Client: The target is a transposase-like protein from Prosthecobacter, possibly just one domain of it: MPPPPRYSPAEKATLIAAARAQIRQGISRKEVAHRLGVNLASLSGWLRESTLNMLYPPAPPTMPRNRSA

The starting binder is a nanobody, numbered sequentially along its chain: DVQLVESGGGLVQPGGSLRLSCAASGRLSDLVLVGWFRQAPGKAREFVVAILGDVTIKDAVSLEGRFTISRDNAKNTVYLQINSLRPEDTAVYYCASAKRYRGLNAGPESIYDYWGQGTLVTVSS

Modelled complex:
């Protein structure tokens, strides 16, 4: 049923931003995933990857990612 | 159940601005998705803009940057600021919401569970 990658980079960025705002307000990751209609494991991985990229920005654009979504 | 009441519509001149309000019964913070739709006379209702949590989701109508959505959970209200109004913005504007987002697209009306009755915006020609 779903198309091949479920989320474009822009959609994923939107979901990550919406998730962080709700987590900052004290809503659990499980409830946030439910509200956003995303898999909790995927959301958790996206949040971890996003934090690592802020702390350790990736090299110029050819660097491979360490995991697929 | 959630009730939504729009307000702030009226008659404005081209180039003017309006701020529409959508007041929610219960807790607005439980409504992860809130969107604005509009229906011009004789036309199908169309998506304008939505807010997912605190993040804006735009589409063709709102990509011009004339429409700004904001959420104030403390006041249980969502706002739509419409700037640089044009005659083609004349429509009934509807607030719609959902407690859960399906994770792909904010534009389809079917993903919204709660709808207001609308507020009329008329832009003089």
């Amino acid at each position: 049923m779903p198309p091949p990658p479920r989320y474009s980079p822009a959609e994923k960025a939107t979901l990550i931003a919406a998730a962080r705002a709700q987590i900052r307000q004290g809503i659990s990751r499980k409830e946030v995933a439910h509200r956003l209609g995303v898999n909790l494991a995927s959301l958790s991985g996206w949040l971890r990857e996003s934090t690592l990229n802020m702390l350790y920005p990736p090299a110029p654009p050819t660097m491979p990612r360490n995991r697929s979504a | 159940d959630v009730q939504l009441v729009e307000s702030g519509g009226g008659l404005v001149q081209p180039g003017g601005s309006l701020r529409l309000s959508c007041a929610a019964s219960g807790r607005l913070s439980d409504l992860v998705l809130v969107g604005w739709f509009r229906q011009a006379p004789g036309k199908a209702r169309e998506f304008v803009v939505a807010i997912l949590g605190d993040v804006t989701i735009k589409d063709a109508v709102s990509l011009e940057g004339r429409f700004t959505i904001s959420r104030d959970n403390a006041k249980n209200t969502v706002y739509l600021q419409i700037n640089s109004l044009r005659p083609e913005d004349t429509a009934v504007y509807y607030c719609a919401s959902a407690k859960r987002y399906r994770g792909l697209n904010a534009g389809p009306e079917s993903i919204y569970d709660y709808w207001g009755q609308g507020t009329l915006v008329t832009v003089s020609s």

Where do they meet?

Consultant: On a mostly helical surface of the target that includes T14, L15, A17, A18, A21 and H34 to L36, with loop residues Y7 and G37 nearby. All three nanobody CDRs take part. The structures and binding effects we discuss are computed predictions, not measurements.

Client: The first mutant is V32Y+V55T. Binder V32 in CDR1 rests against target R35, and V55 in CDR2 covers target T14, A17 and A18. True or false: it is predicted to bind less well than the start.

Consultant: True. No reliable bound structure emerges. A bulky ring at 32 or a hydroxyl facing the target's alanines could be responsible.

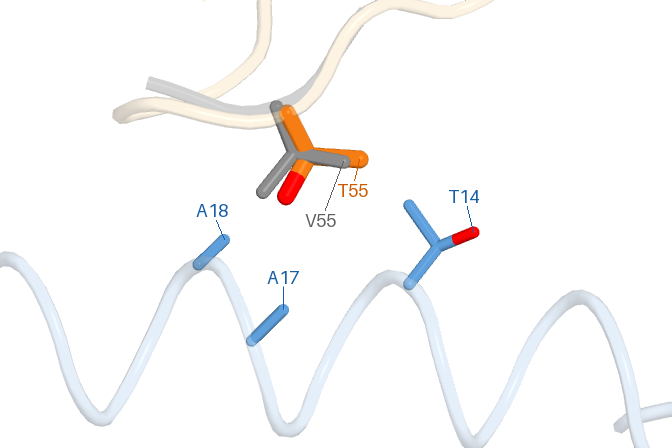
V55T overlaid on the earlier pose beside target T14, A17 and A18, with the old side chain gray, the new one orange and target residues blue. These views use one predicted model apiece and draw its polar contacts as dashes; only those that persist from model to model count as bonds in the text.

Client: Take V32T+L52F+R100Y+L104F. Binder V32 meets target R35, and L52 meets A18 and L36. In CDR3, R100 lies along target H34 and R35, hydrogen-bonding to the H34 backbone, and L104 touches Y7. Which way does predicted binding move?

Consultant: Downward, and the placement is uncertain. Three new aromatic rings may be more than this surface accommodates.

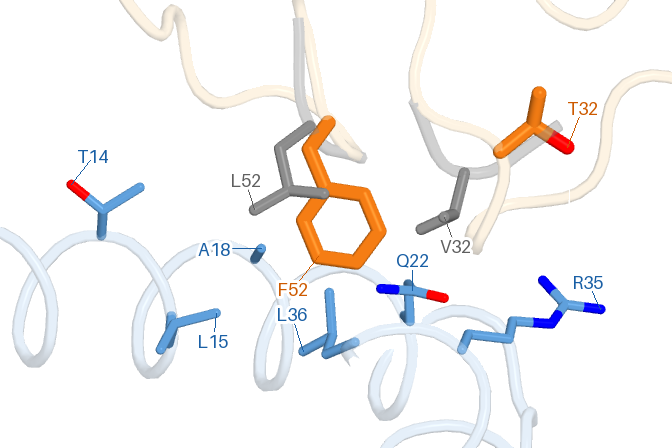
L52F and V32T overlaid on the earlier pose near target A18, R35 and L36.

Client: D30E+V32Y+R100N+L104I changes three of those positions, plus binder D30, which forms a salt bridge with target R35. Stronger or weaker in the prediction?

Consultant: Weaker, with no dependable pose. Three of the mutations alter neighbors of target R35, so disruption there is plausible.

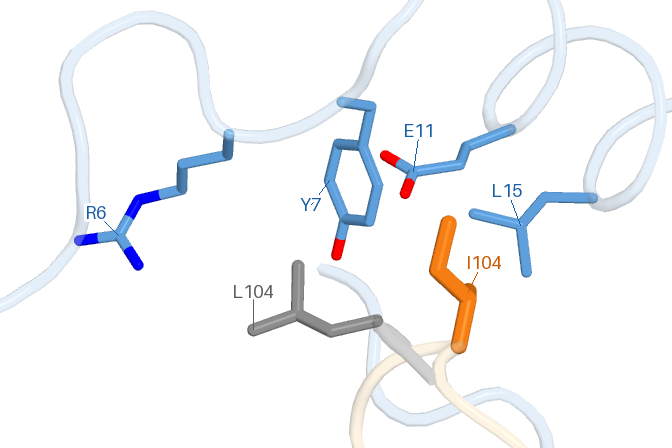
L104I overlaid on the earlier pose near target R6, Y7, E11 and L15.

Client: In D54E+R100T+L104P, binder D54 starts against target A21, R100 against H34 and R35, and L104 against Y7. Is it expected to enhance or reduce affinity?

Consultant: It is expected to enhance it, and this becomes the parent sequence, the best so far on which later mutants are built. Binder E54 hydrogen-bonds to target Q25. T100 gives up the hydrogen bond but stays against H34 and R35, while P104 touches both Y7 and E11. Removing a positive charge beside target R35 may help, as may stiffening CDR3 with proline, but the contributions can't be separated.

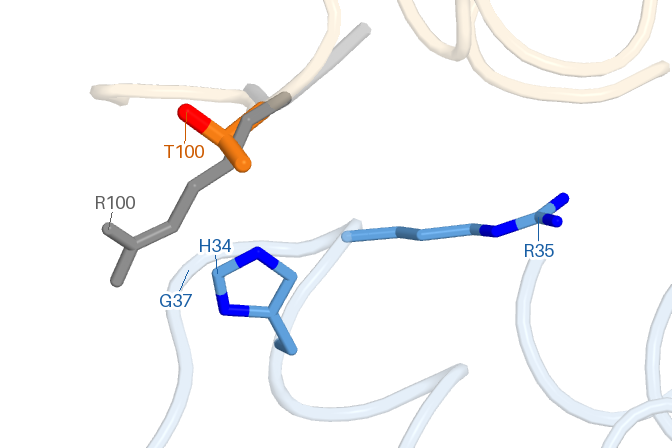
R100T beside target H34, R35 and G37.

Client: Now S29A+G53Y. Binder S29 makes a backbone hydrogen bond to target R35, and G53 only grazes Q22. Does the modelled complex tighten or loosen?

Consultant: It loosens greatly and has no trustworthy arrangement. The old contacts don't explain this, since alanine can make the same backbone bond and glycine had little contact to lose.

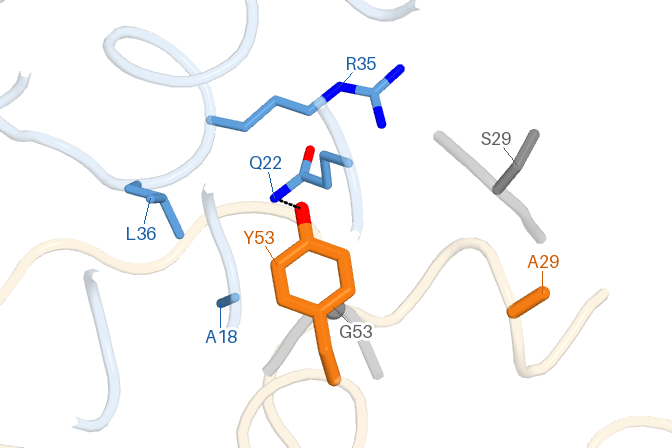
G53Y and S29A near target A18, Q22, R35 and L36.

Client: L52V+I57T alters two CDR2 residues, with L52 on target A18 and L36, and I57 on T14. True or false: predicted binding falls below that of the parent sequence.

Consultant: True, far below, with no settled pose. Both side chains shrink and one turns polar, which probably weakens the nonpolar cover over the helix.

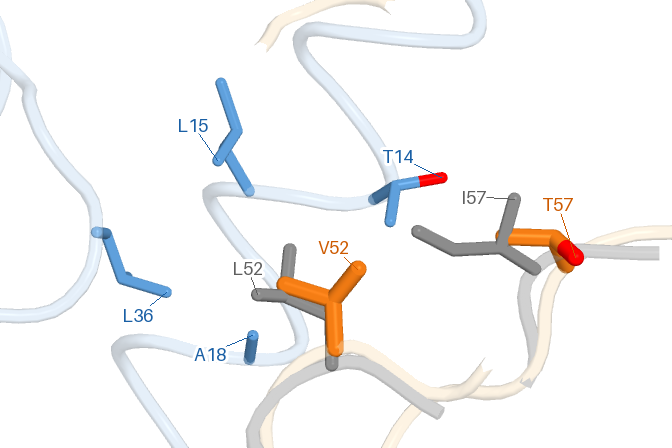
L52V and I57T near target T14, L15, A18 and L36.

Client: Consider D30Q+L52Y+Y101H. Binder D30 now only brushes target R35, and L52 sits on A18 and L36. Y101 lies on target L15 and L36 and bonds backbone to backbone with R35. What is the predicted direction?

Consultant: Steeply downward, and the binder can't be placed reliably. Both residues touching target L36 change, so that hydrophobic patch may be losing its fit.

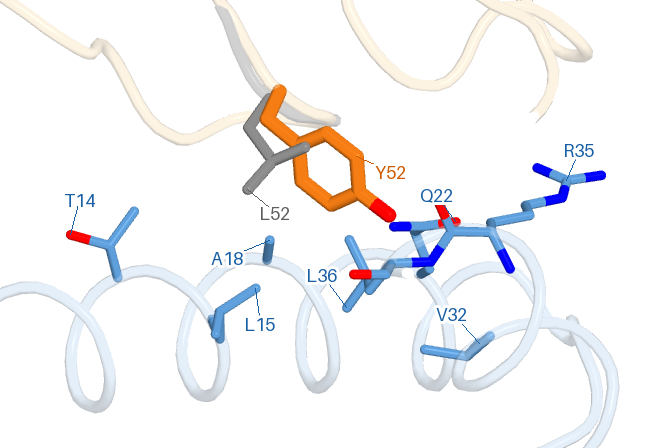
L52Y overlaid on the earlier pose near target L15, A18, R35 and L36.

Client: Next is G53Y+A98S+K99R+I111K. Binder G53 grazes target Q22, K99 grazes R35, and A98 and I111 have no lasting contact. Is modelled binding stronger or weaker?

Consultant: Stronger, making this the parent sequence. Binder Y53 lies against target A21 and Q22, although E54 loses its bond to Q25. The three CDR3 mutations add no contact. The ring's extra coverage is a plausible reason, yet G53Y fared badly alongside S29A, so its context seems to matter.

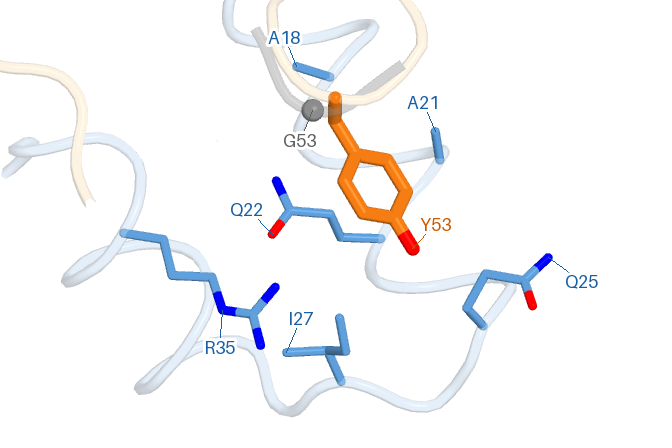
G53Y near target A18, A21, Q22 and Q25.

Client: V32F+Y53S+R99K+P104L replaces binder V32 on target R35, Y53 on A21 and Q22, R99 at the fringe of R35, and P104 on Y7 and E11. Should we expect enhanced or reduced affinity?

Consultant: Sharply reduced in the prediction, without a credible pose. The tyrosine ring and the proline both go while position 32 gains bulk, and any of these could matter.

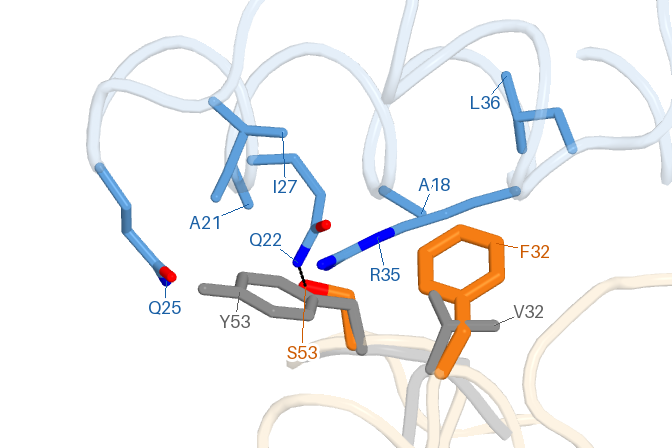
Y53S and V32F near target A21, Q22, R35 and L36.

Client: V32I+Y53F+T100V+N105S looks conservative. Binder V32 touches target R35, Y53 touches A21 and Q22, T100 touches H34 and R35, and N105 skims P5. Tighter or looser in the model?

Consultant: Much looser. Binder I32 keeps target R35, but F53 leaves A21 and lies on Q22, R35 and L36. V100 hardly reaches R35, S105 has no stable partner, and V55 loses T14. Small chemical changes seem to add up to a shifted interface.

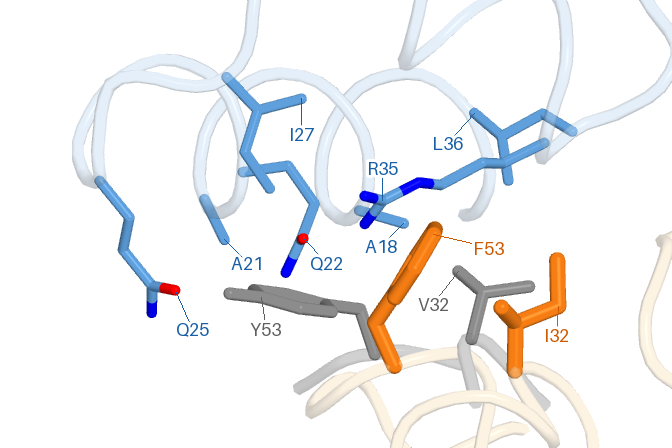
Y53F and V32I near target A21, Q22, R35 and L36.

Client: For Y53S+E54F+V55F+N105V, binder Y53 is on target A21 and Q22, E54 on A21, V55 on T14, A17 and A18, and N105 just beside P5. True or false: the model has it binding less well.

Consultant: True, by a wide margin, and no clear pose forms. Target alanines let a partner approach the helix closely, so large rings at 54 and 55 might hold CDR2 away.

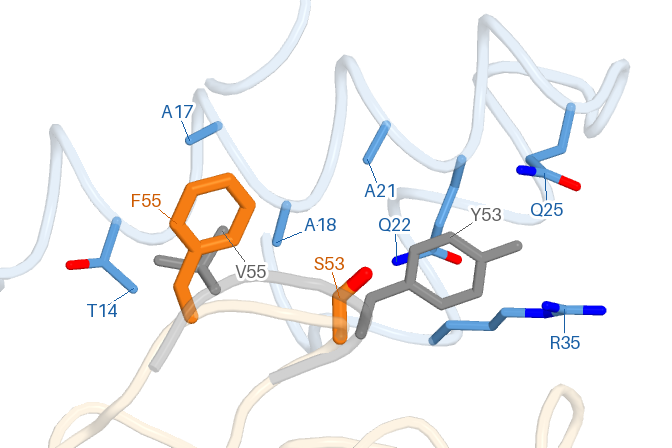
Y53S and V55F near target T14, A17, A18, A21 and Q22.

Client: What about L52I+G103R? Binder L52 spans target A18 and L36, while G103 has no regular contact. Does computed binding go up or down?

Consultant: Down. Binder R103 gains a salt bridge with target E11, a hydrogen bond to the R6 backbone and contact with Y7. However, I52 keeps only A18, and P104 loses E11. The new polar contacts apparently don't repay the lost packing, or the loss of a flexible glycine.

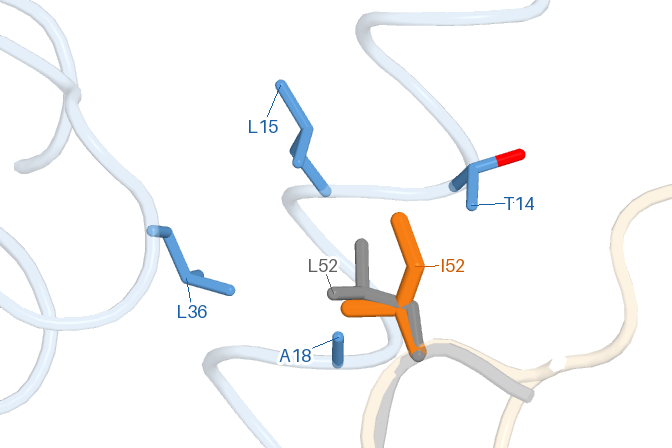
L52I near target T14, L15, A18 and L36.

Client: Then V32E+Y53D+R99M+N105Q. Binder V32 contacts target R35, Y53 contacts A21 and Q22, and R99 and N105 lightly touch R35 and P5 respectively. Is the prediction stronger or weaker?

Consultant: Far weaker, with the pose unresolved. Acids near an arginine can look attractive, but here they replace packing side chains, and shielding their charges from water is probably costly.

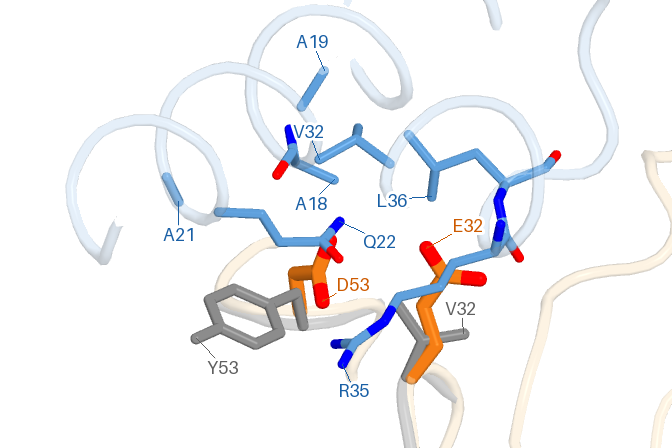
V32E and Y53D overlaid on the earlier pose near target A21, Q22 and R35.

Client: In V34I+Y53A+E54D+R99L, binder V34 has no consistent contact, Y53 meets target A21 and Q22, E54 meets A21, and R99 skims R35. Is the expected effect on affinity enhancing or reducing?

Consultant: Reducing, according to the model. Binder A53 touches target A18 and Q22, while I34, D54 and L99 behave much like their predecessors. The smaller surface offered by alanine is a likely contributor.

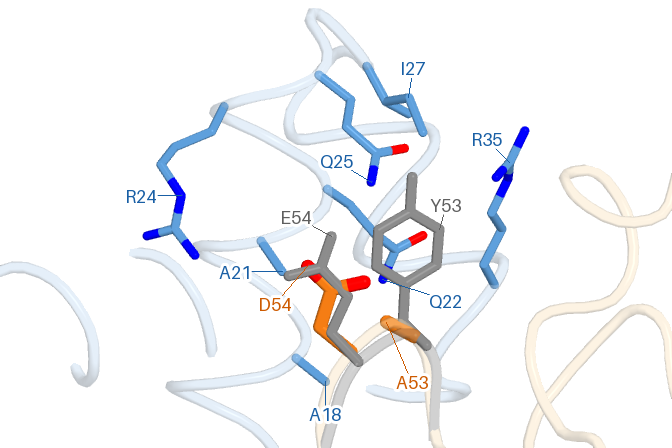
Y53A and E54D near target A18, A21, Q22 and Q25.

Client: Take S29A+A106T. Binder S29 has its backbone bond to target R35, and A106 has no persistent contact. Does the model tighten or loosen the complex?

Consultant: It tightens it, and this is now the parent sequence. Binder A29 keeps the bond and T106 stays clear of the target. Elsewhere, Y101 gains packing on target E11 and P104 on R6, suggesting an indirect adjustment of the loops. The contacts don't explain why S29A fares well here after faring poorly in its earlier pairing.

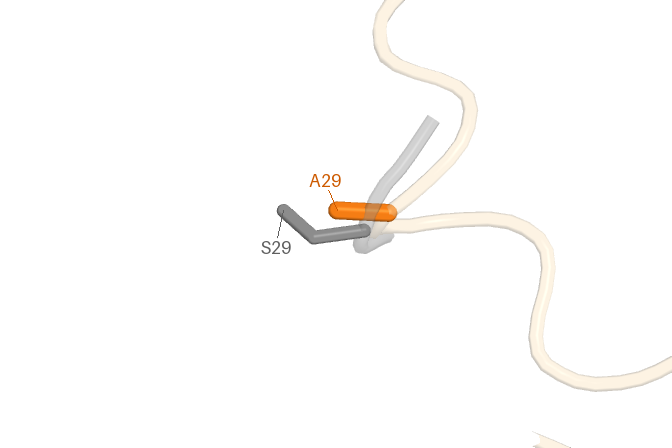
S29A, with no target residue near enough to be drawn.

Client: Now Y53F+V55R+T100I+Y101M. Binder Y53 covers target A21 and Q22, V55 covers T14, A17 and A18, and T100 covers H34 and R35. Y101 lies on target E11, L15 and L36, with hydrogen bonds to E11 and the R35 backbone. True or false: predicted binding declines.

Consultant: True, severely, and no convincing pose remains. Methionine lacks tyrosine's ring and hydroxyl, and arginine brings a long, charged chain to a largely nonpolar patch. Both are plausible costs.

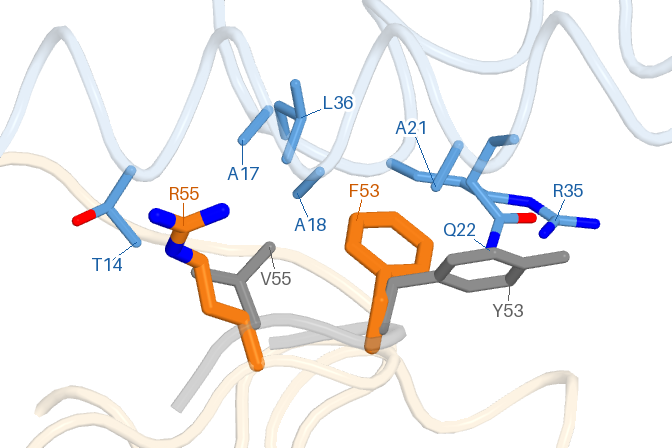
Y53F and V55R near target T14, A17, A18, A21 and Q22.

Client: I57D+P104F changes binder I57 on target T14, and P104 on R6, Y7 and E11. Which direction does the prediction take?

Consultant: Strongly downward. Neither new residue holds a contact, and binder Y101 stops packing on target E11. Aspartate probably can't replace isoleucine's nonpolar surface, and phenylalanine may undo the loop shape that proline supports.

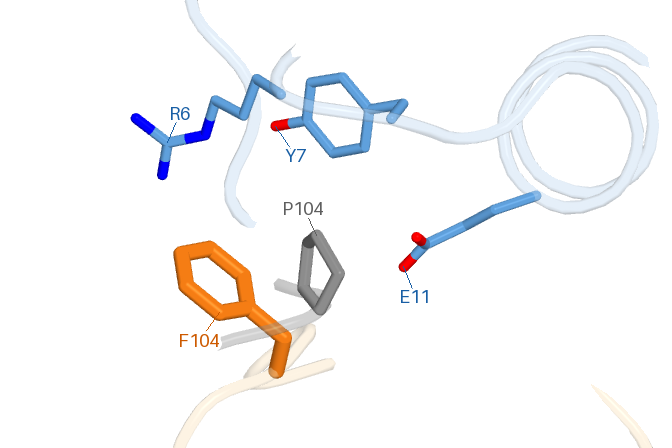
P104F near target R6, Y7 and E11.

Client: With Y53H+R99D, binder Y53 begins on target A21 and Q22, and R99 at the edge of R35. Stronger or weaker, as modelled?

Consultant: Much weaker, with no well-defined pose. Histidine is a smaller, more polar ring, and the charge reversal might disturb CDR3, but neither explanation is isolated.

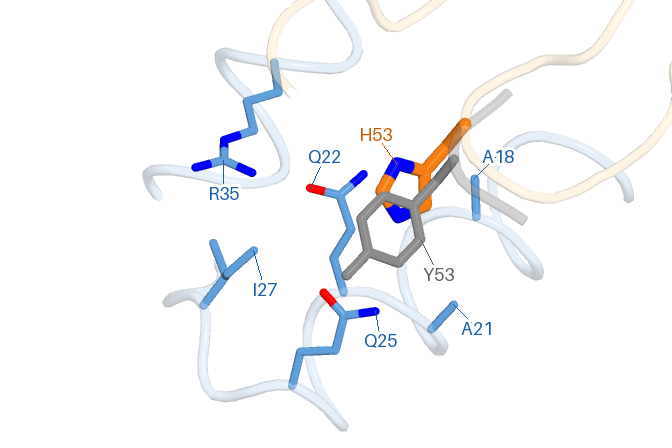
Y53H near target A18, A21, Q22 and Q25.

Client: And L52W+P104V? Binder L52 rests on target A18 and L36, and P104 on R6, Y7 and E11. Is that expected to raise or lower affinity?

Consultant: It is expected to lower it greatly, and the binding mode is uncertain. Tryptophan may be too large for leucine's space, while valine lacks proline's backbone constraint.

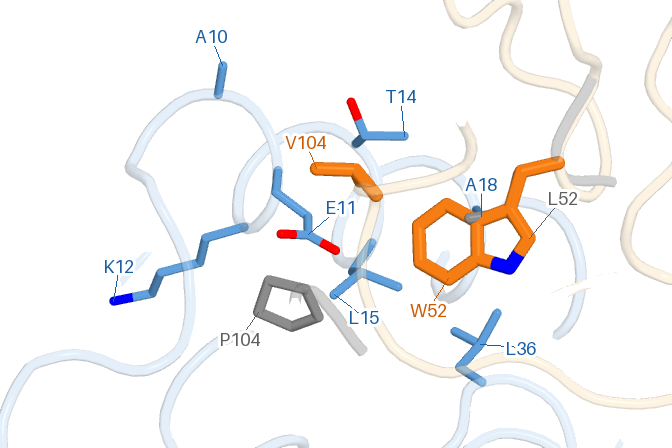
P104V and L52W overlaid on the earlier pose near target E11, L15, A18 and L36.

Client: Which design comes out best overall?

Consultant: The one combining D54E+R100T+L104P, G53Y+A98S+K99R+I111K and S29A+A106T: DVQLVESGGGLVQPGGSLRLSCAASGRLADLVLVGWFRQAPGKAREFVVAILYEVTIKDAVSLEGRFTISRDNAKNTVYLQINSLRPEDTAVYYCASSRTYRGPNTGPESKYDYWGQGTLVTVSS

It is predicted to bind far better than the start, though its modelled interface carries only moderate confidence.

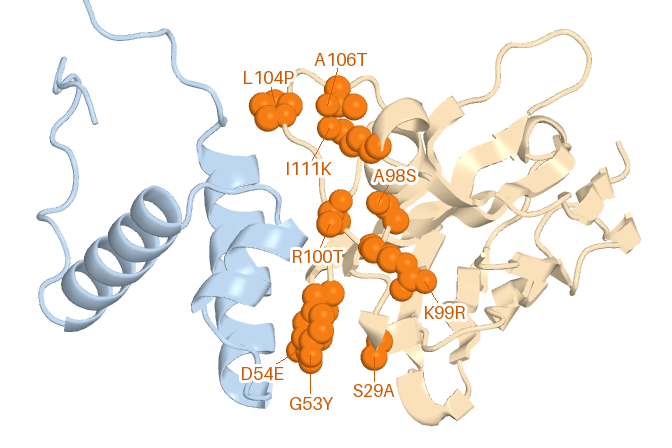
The whole final complex, with the target pale blue, the binder pale orange and side chains that differ from the start as orange spheres.

Client: So what does this target want from a binder?

Consultant: The predictions favor a close nonpolar fit over its helical face. In CDR2, that means leucine at 52 spanning target A18 and L36, compact valine at 55 over T14, A17 and A18, isoleucine at 57 on T14, and tyrosine at 53 against A21 and Q22.

Around target R35, they favor valine at binder position 32, threonine at 100, and backbone hydrogen bonds from 29 and 101. Tyrosine at 101 also links target E11, L15 and L36, while proline at 104 suits R6, Y7 and E11.

They disfavor enlarging, shortening or rebranching L52, putting rings or charges at 32 or 55, making 57 polar, and replacing Y53, Y101 or P104. An added salt bridge is no assured gain when packing is lost with it. Every mutant carries several mutations, so these preferences are inferences from combinations.